Biochemist: The target is a dihydrodipicolinate synthase family protein from unclassified Gemmatimonadota: MVRCPRRHRVQECSGADGLIPSLEWSLIPAVPVPFRGSTIDIGAQRGYAAWMARQPIAGVAVWAHTGRGPHLSEDQRRVVLEEWRAALPGKAIVAGANGPTLARDAKRSGADALLAFPRRDNPVVYHAELSEQLPVIAFYLYEAAGGVSYDDATLHAILALPGVIGIKVATLDSVMTFQRIATAMREHPDKLLITGEDRFLGYSLLMGARAALIGMGSALTDLQAQLLSAKANGDDRAFSRLSAQVDAFSQATFTEPIEGYVRRMLWALAADGVIPDDACDDPWGPALPASERETVRRAVREARR

The starting design is a 64-residue minibinder: SKKEELIDILLSALENGDDPDDLFKFFVSYFFDGDPEFIKKFKKSGSRLLMLYQLLLRIVQEDD

Predicted starting complex, target first:
């Protein structure tokens, strides 16, 4: 109970020791970038950031897959992070990084931590190098999405690094893998287990996750933050109800083609009036049937009933 | 209520990692009257714990 009220106070969380308590039991949305065609809609970006600043979040993750970090130009990445930094002065900015260049850029632009994209080659050295710039959240991602199935020895070696403050885990429906990693985290009680499970958010909290860093959190943000709070407070009735509401939303947004989820999240934001209807392009995502837009709109309405 | 008691039992069992086959037998016999379609899906599932979690969500959504 004691830790929930302070998750909105990142200013006191400079350095790894302060950052972990501010993130515990909190939601960190991985935020998309509103585009018109191939151009960032800066007005929509600013409106979205202002809206998110009023949500019960500990911070946001920029330059993640949801935010198309590897696809953005250097200038686009800088603009995105700077807009979020300006909107969230007291909250965490976590930046996706796949190497030292992005890590240095993230630090220069005001990020507080890195989300380390999975790396097959020399993963322990890679995480140590990133941690020279900022505290690192490791990332266990299922292989079909471009992840790496770190073996136990590698996982423990990454988690033993002083600059690694926790791990984001996304295993999709491989719940036995999630349980194995949660069990391994017991040897690292000072590190934060962060769920990346959009489709199974409530389940991952039952399995021991103590924070969420998810693309689905970029819309209907308050409901998902309330789900984490309900779990933290032992409010089983609210937890169960919110789990069902969030699950229904996840079925509409995180469905095949899975890569369509970025556009679907933008459509969800538009459905809530957070961004304009015509700022929902995703230049790197698949085309989706126009009928899915109405499906997403209905899912937003239903999730709030 | 009975619904609330079932929810509490299922949450506790999921968190404690109780044997999913025992939980499945209990819920199918008591709540779903041995629904053969649900039994078939459970036996085919590679993740019986996730199937039980989804059962929890269905119970939560049902009208009293």
């Amino acid at each position: 109970m004691v830790r929930c009220p302070r998750r909105h106070r990142v200013q006191e969380c400079s350095g790894a020791d302060g950052l972990i308590p501010s993130l515990e039991w909190s939601l960190i949305p991985a935020v998309p970038v509103p585009f018109r065609g191939s151009t960032i809609d800066i007005g929509a970006q600013r409106g979205y950031a202002a809206w998110m600043a009023r949500q019960p979040i500990a911070g946001v993750a920029v330059w993640a897959h949801t935010g198309r970090g590897p696809h953005l130009s250097e200038d686009q990445r800088r603009v995105v992070l700077e807009e979020w930094r300006a909107a969230l002065p007291g909250k965490a900015i976590v930046a996706g990084a796949n190497g030292p260049t992005l890590a240095r850029d993230a630090k220069r632009s005001g990020a507080d931590a890195l989300l380390a994209f999975p790396r097959r080659d020399n993963p322990v050295v890679y995480h140590a190098e990133l941690s020279e710039q900022l505290p690192v959240i490791a990332f266990y991602l299922y292989e079909a999405a471009g992840g790496v199935s770190y073996d136990d020895a590698t996982l423990h070696a990454i988690l033993a690094l002083p600059g690694v403050i926790g791990i984001k885990v996304a295993t999709l429906d491989s719940v036995m893998t999630f349980q194995r990693i949660a069990t391994a985290m017991r040897e690292h009680p000072d590190k934060l287990l962060i769920t990346g499970e959009d489709r199974f958010l409530g389940y991952s909290l039952l399995m021991g996750a103590r924070a969420a860093l998810i693309g689905m959190g970029s819309a209907l943000t308050d409901l998902q933050a309330q789900l984490l709070s309900a779990k933290a407070n032992g409010d089983d009735r609210a937890f169960s109800r919110l789990s069902a509401q969030v699950d229904a939303f996840s079925q509409a947004t995180f469905t095949e083609p899975i890569e369509g989820y970025v556009r679907r999240m933008l459509w969800a934001l538009a459905a809530d009036g957070v961004i304009p209807d015509d700022a929902c392009d995703d230049p790197w995502g698949p085309a989706l049937p126009a009928s899915e837009r109405e499906t997403v709109r209905r899912a937003v309405r239903e999730a709030r009933r | 209520s009975k619904k609330e008691e079932l929810i509490d039992i299922l949450l506790s069992a999921l968190e404690n990692g109780d044997d999913p086959d025992d939980l499945f037998k209990f819920f199918v016999s008591y709540f779903f009257d041995g629904d053969p379609e649900f039994i078939k899906k459970f036996k085919k599932s590679g993740s019986r714990l996730l199937m039980l979690y989804q059962l929890l969500l269905r119970i939560v959504q049902e009208d009293d």

Where do they meet?

Structural biologist: Every structure and effect on binding here is computed, not measured. The binder's first and fourth helices cover a largely helical site. Its Leu11, Leu14, Leu49, Leu50 and Tyr53 gather on a hydrophobic patch around target Tyr203 and Leu206, while its Leu57 and Val60 lie along the target helix bearing Ser240, Ser243 and Ala244. Binder Glu4 and Asp8 form salt bridges with target Arg237, and binder Glu15 with target Lys231.

Biochemist: What happens on changing the binder's tyrosine 53 to leucine and leucine 57 to histidine?

Structural biologist: The calculation strongly disfavors this mutant against the start, and gives no reliable binding arrangement. Tyr53 lay against target Gly202, Tyr203 and Leu206 and hydrogen-bonded to the Tyr203 backbone. Leucine cannot make that bond, and histidine puts a polar ring where Leu57 packed, so either could be responsible.

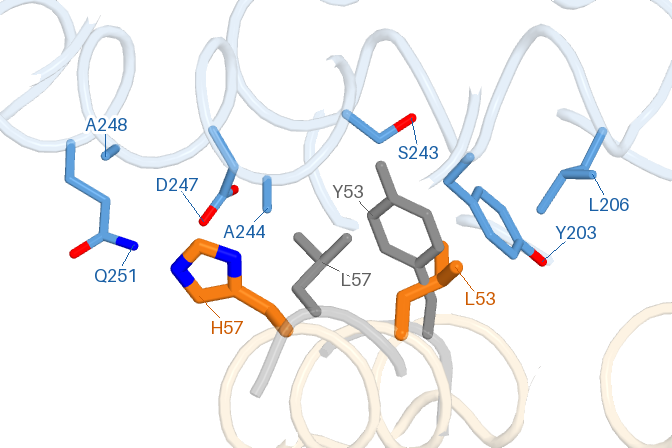
Tyrosine 53 to leucine and leucine 57 to histidine, overlaid on the earlier pose near target Tyr203 and Ala244, with old side chains gray, new ones orange and target residues blue. The close-ups each come from a single predicted structure, whose polar contacts are dashed; the discussion ignores those that don't recur across predictions.

Biochemist: And leucine 50 to glycine with valine 60 to proline?

Structural biologist: Heavily disfavored, leaving the binder's placement uncertain. Glycine removes the side chain that met target Val175, Phe200 and Tyr203, while proline may distort the helix where Val60 touched target Ser240.

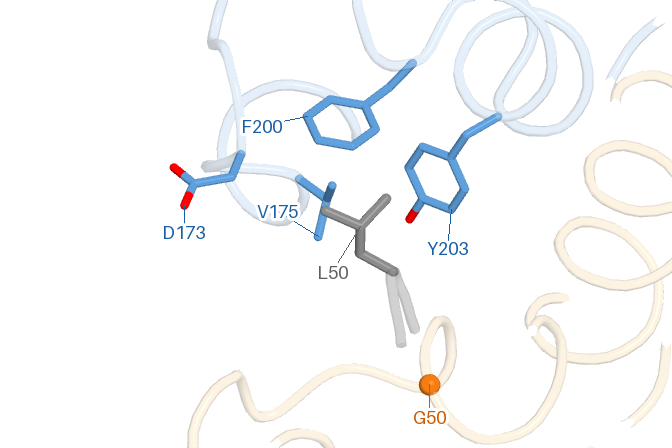
Leucine 50 to glycine, overlaid on the earlier pose near target Val175, Phe200 and Tyr203.

Biochemist: What about leucine 11 to isoleucine and tyrosine 53 to valine?

Structural biologist: This too is strongly disfavored, with no dependable pose. Leu11 touched target Leu206, Asp236 and Phe239. Valine lacks tyrosine's reach and hydroxyl, a plausible cause, though the replacements aren't separated.

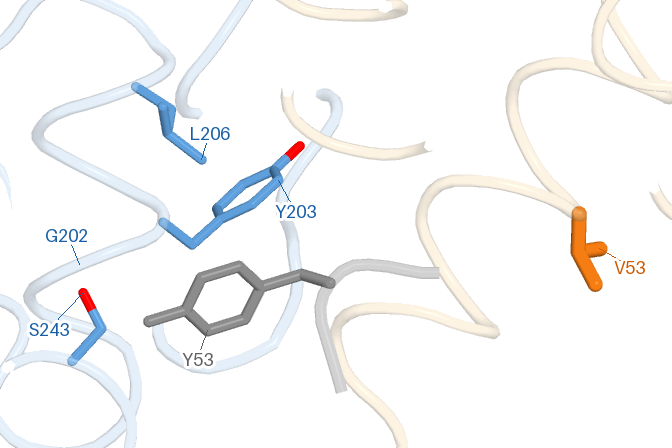
Tyrosine 53 to valine, overlaid on the earlier pose near target Gly202, Tyr203 and Leu206.

Biochemist: Suppose we change leucine 11 to valine and leucine 56 to proline?

Structural biologist: The calculation disfavors that by a wide margin, so the start remains the running best. No clear complex emerges. Leu56 only grazed target Ser240, so proline would more likely harm the helix than remove a key contact. Valine also shortens the side chain at 11.

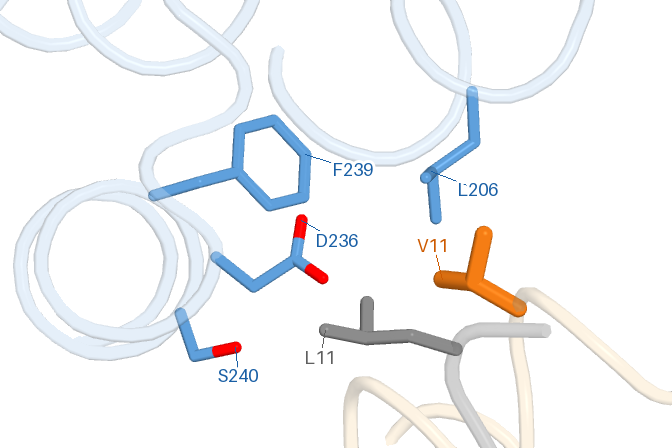
Leucine 11 to valine, overlaid on the earlier pose near target Leu206, Asp236 and Phe239.

Biochemist: How about glycine 17 to arginine with leucine 50 to tyrosine?

Structural biologist: That mutant is favored and becomes the running best. Gly17, in a loop, had no lasting contact. Arginine reaches target Met207 and hydrogen-bonds to the backbone there and at Leu206, despite the like charge of target Arg186 nearby. Tyr50 keeps target Val175, Phe200 and Tyr203, a partly aromatic surface that may suit its ring, but leaves Asp173. Elsewhere, binder Ser47 gains a hydrogen bond to target Gln179, and Leu11 loses target Leu206. Either replacement could supply the gain.

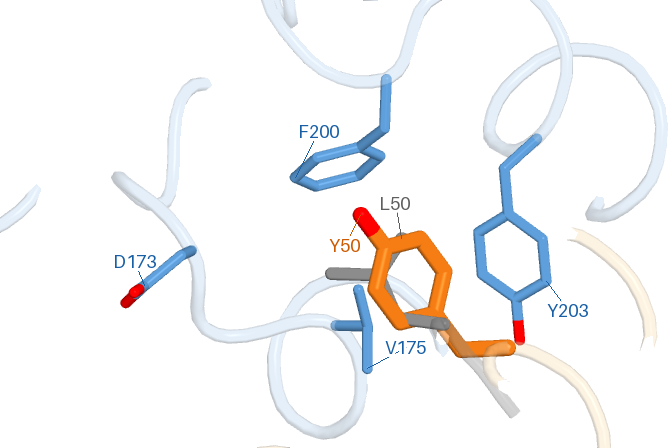
Leucine 50 to tyrosine beside target Asp173, Val175, Phe200 and Tyr203.

Biochemist: On that background, what do leucine 11 to isoleucine and leucine 56 to methionine do?

Structural biologist: The calculation favors them, and both carry forward. Ile11 keeps target Asp236 but loses Phe239, while Met56 settles against target Ser240, which leucine hardly reached. Methionine's longer, flexible chain may account for that. Isoleucine's acceptance here also suggests that valine 53 was the earlier problem.

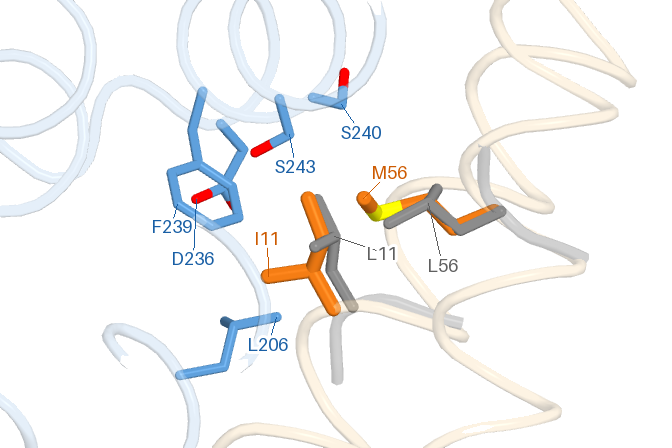
Leucine 11 to isoleucine and leucine 56 to methionine near target Asp236, Phe239 and Ser240.

Biochemist: And serine 47 to asparagine with leucine 49 to glycine?

Structural biologist: Strongly disfavored against the running best. Asn47 touches target Val175 and Met176 but gives up serine's hydrogen bond to Gln179. Gly49 scarcely meets target Tyr203, which leucine covered, and may loosen its helix. A salt bridge from binder Lys44 to target Asp173 also disappears.

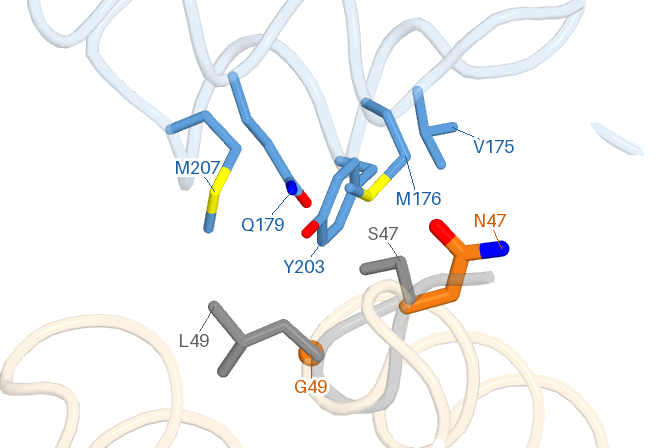
Serine 47 to asparagine and leucine 49 to glycine near target Met176, Gln179 and Tyr203.

Biochemist: What of serine 47 to leucine and valine 60 to glutamine?

Structural biologist: The calculation sharply disfavors the pair. Gln60 retains target Ser240 and Ala244, adding contact with Arg241 and a hydrogen bond to Ser240. Leu47 trades the bond to target Gln179 for contact with Met176, and the Lys44 salt bridge goes again. Perhaps the new contacts don't repay those losses and the cost of removing water from glutamine.

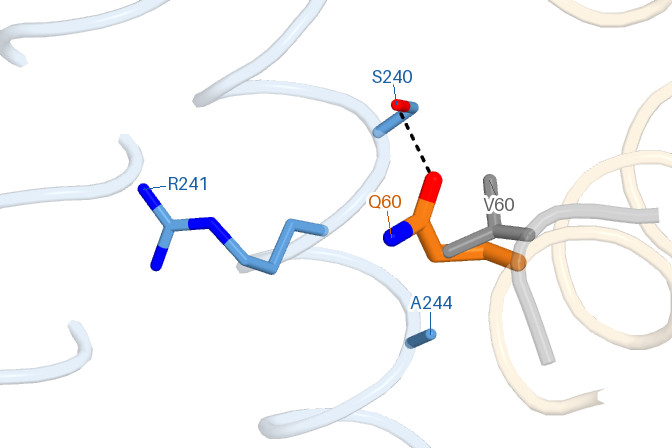
Valine 60 to glutamine beside target Ser240, Arg241 and Ala244.

Biochemist: How does leucine 49 to glycine fare with leucine 57 to isoleucine?

Structural biologist: It is heavily disfavored. Gly49 again nearly lets go of target Tyr203, and Ile57 keeps target Ser243 and Ala244 but loses Asp247. Binder Arg17, Lys44 and Gln61 also lose contacts. Glycine 49 is common to two large setbacks, making it the likelier cause.

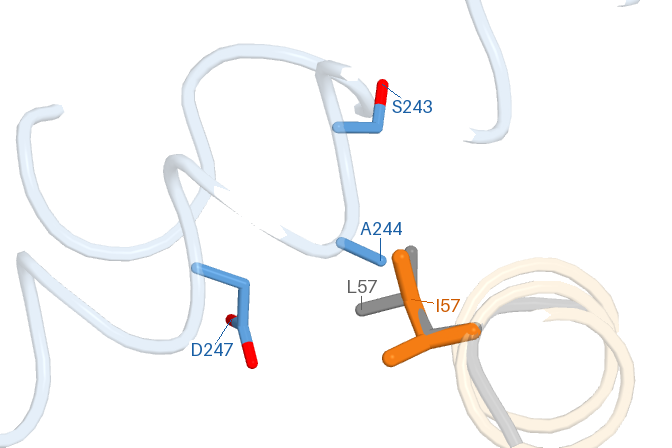
Leucine 57 to isoleucine beside target Ser243, Ala244 and Asp247.

Biochemist: And leucine 10 to alanine with leucine 57 to isoleucine?

Structural biologist: Disfavored, though less severely. Ile57 again loses target Asp247, and neither residue at 10 makes steady contact with the target. Alanine might weaken the binder's own packing, but the contacts can't establish that.

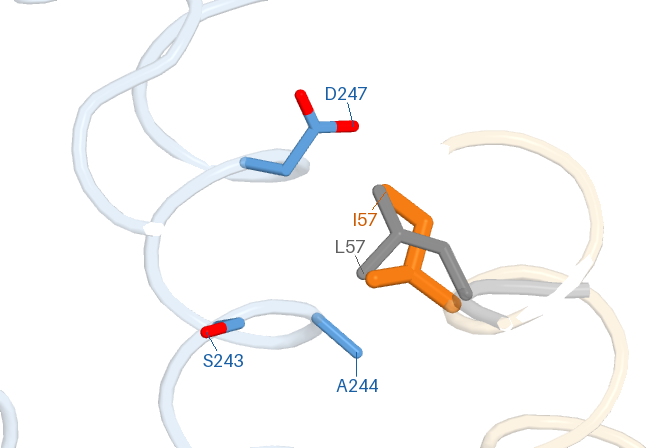
Leucine 57 to isoleucine facing target Ser243, Ala244 and Asp247.

Biochemist: What follows from leucine 14 to tyrosine and tyrosine 50 to arginine?

Structural biologist: A strongly disfavored mutant with no trustworthy pose. Arginine brings charge to where Tyr50 met target Val175, Phe200 and Tyr203, probably a poor match. Tyrosine may also crowd the spot where Leu14 touched target Leu206.

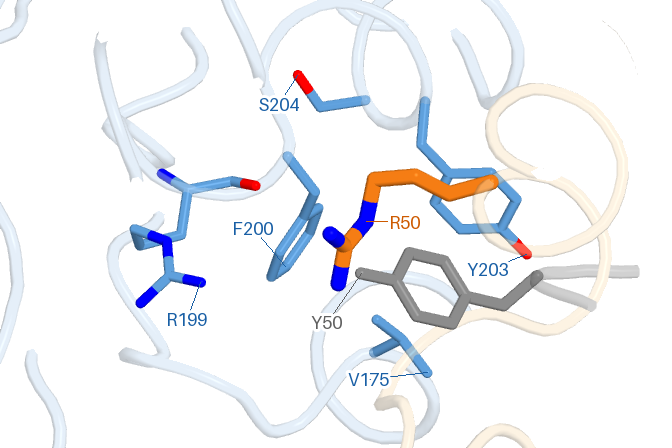
Tyrosine 50 to arginine, overlaid on the earlier pose near target Val175, Arg199, Phe200 and Tyr203.

Biochemist: What about glutamate 15 to phenylalanine and leucine 57 to tyrosine?

Structural biologist: The calculation greatly disfavors them and cannot place the binder with confidence. Phenylalanine cannot reproduce Glu15's salt bridge to target Lys231, and tyrosine may be too bulky against target Ser243 and Ala244.

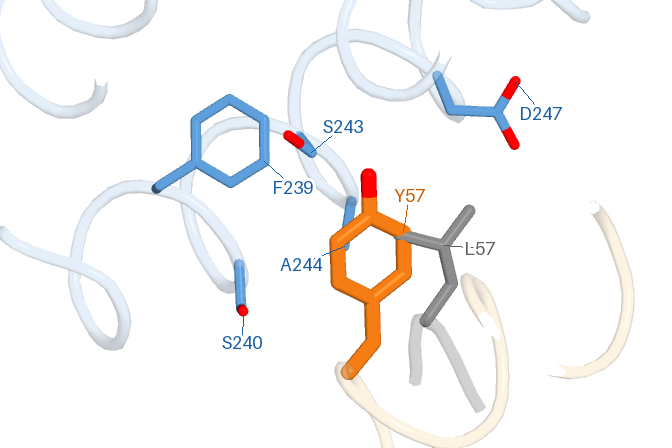
Leucine 57 to tyrosine near target Ser240, Ser243, Ala244 and Asp247.

Biochemist: And leucine 14 to phenylalanine with tyrosine 53 to histidine?

Structural biologist: Disfavored by a large margin. Phe14 still meets target Leu206. His53 retains target Gly202, Tyr203 and Leu206, but loses Ser243 and the hydrogen bond to the Tyr203 backbone. Binder Glu15 and Arg17 lose contacts too. A ring alone seems insufficient at 53, although phenylalanine's bulk could contribute.

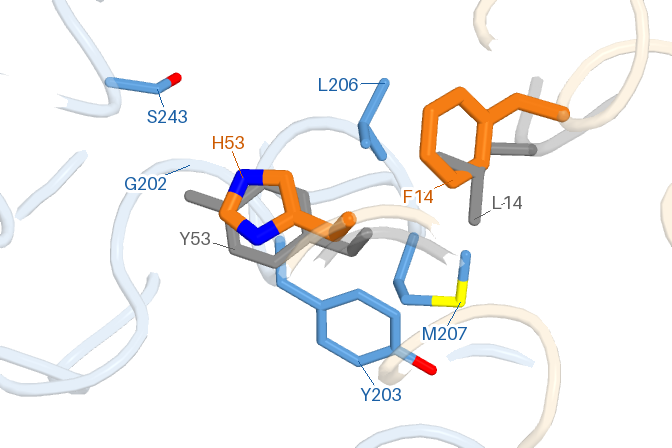
Tyrosine 53 to histidine and leucine 14 to phenylalanine near target Tyr203, Leu206 and Met207.

Biochemist: How do leucine 49 to phenylalanine and leucine 57 to arginine compare?

Structural biologist: They are strongly disfavored, and the bound arrangement is unresolved. One might imagine phenylalanine stacking on target Tyr203 and arginine pairing with target Asp247, but either may be too large for the space leucine filled.

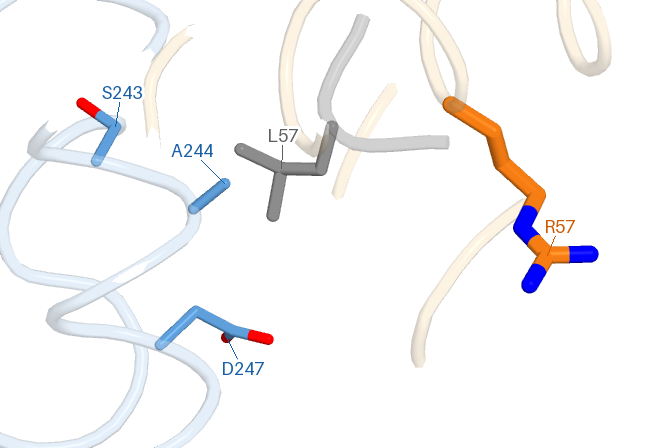
Leucine 57 to arginine, overlaid on the earlier pose near target Ser243, Ala244 and Asp247.

Biochemist: What about leucine 14 to isoleucine with leucine 57 to isoleucine?

Structural biologist: Favored by the calculation, this becomes the running best. Ile14 keeps target Leu206 and adds Tyr203, while Ile57 again holds only target Ser243 and Ala244. Since Ile57 also appears in disfavored mutants, its partner probably matters, perhaps through that added hydrophobic contact. Binder Glu15 is no longer close to the like charge of target Asp236. The Lys44 salt bridge and Ser47 hydrogen bond vanish, so neither seems essential, and their loss is a doubtful explanation for the earlier setbacks.

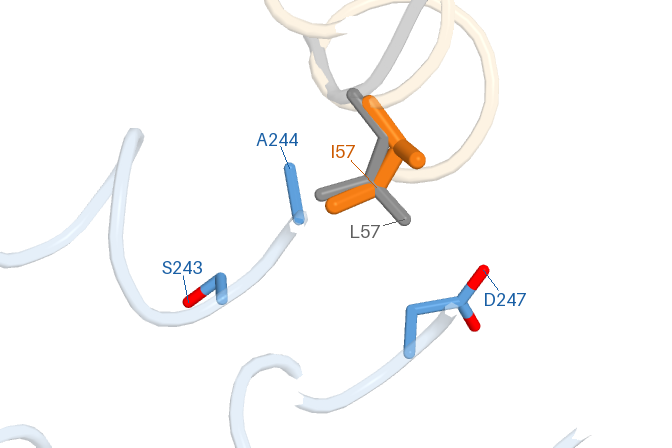
Leucine 57 to isoleucine next to target Ser243, Ala244 and Asp247.

Biochemist: And aspartate 19 to phenylalanine with arginine 58 to lysine?

Structural biologist: The calculation is essentially indifferent, so neither is kept. Both positions lack steady target contact before and after, which probably explains it.

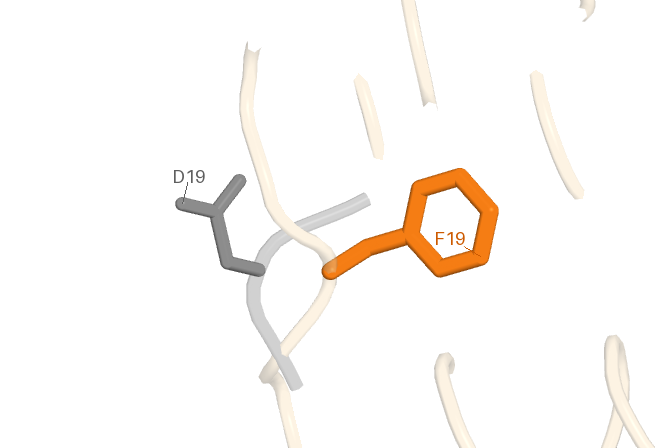
Aspartate 19 to phenylalanine, with no target residue close enough to draw.

Biochemist: Which design is best overall?

Structural biologist: The one carrying Ile11, Ile14, Arg17, Tyr50, Met56 and Ile57: SKKEELIDILISAIENRDDPDDLFKFFVSYFFDGDPEFIKKFKKSGSRLYMLYQLMIRIVQEDD

It is strongly favored over the start, with a confidently predicted interface. Its Arg17 now hydrogen-bonds to target Thr183 as well as the Met207 backbone.

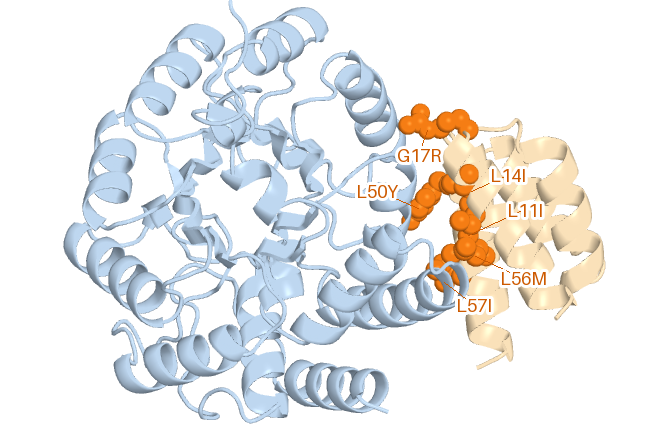
The final complex, with the target pale blue, the binder pale orange and side chains that differ from the start as orange spheres.

Biochemist: So what does this target want from a binder?

Structural biologist: Replacements come in pairs here, so individual preferences are inferred. The predictions favor hydrophobic coverage around target Tyr203 and Leu206: tyrosine at binder position 53 with its backbone hydrogen bond, tyrosine at 50, leucine at 49, and aliphatic side chains such as isoleucine at 11 and 14. Along target Ser240 to Ala244, they favor moderately sized nonpolar residues, namely the binder's Met56, Ile57 or Leu57, and Val60. Around that core, the favored designs have Arg17 reaching the target backbone, retain Ser47, and keep acidic residues at 4, 8 and 15 opposite target Arg237 and Lys231.

The predictions disfavor mutants that put glycine or proline in the fourth helix, replace Tyr53, place rings at 14 or 57, or bring arginine to 50 or 57.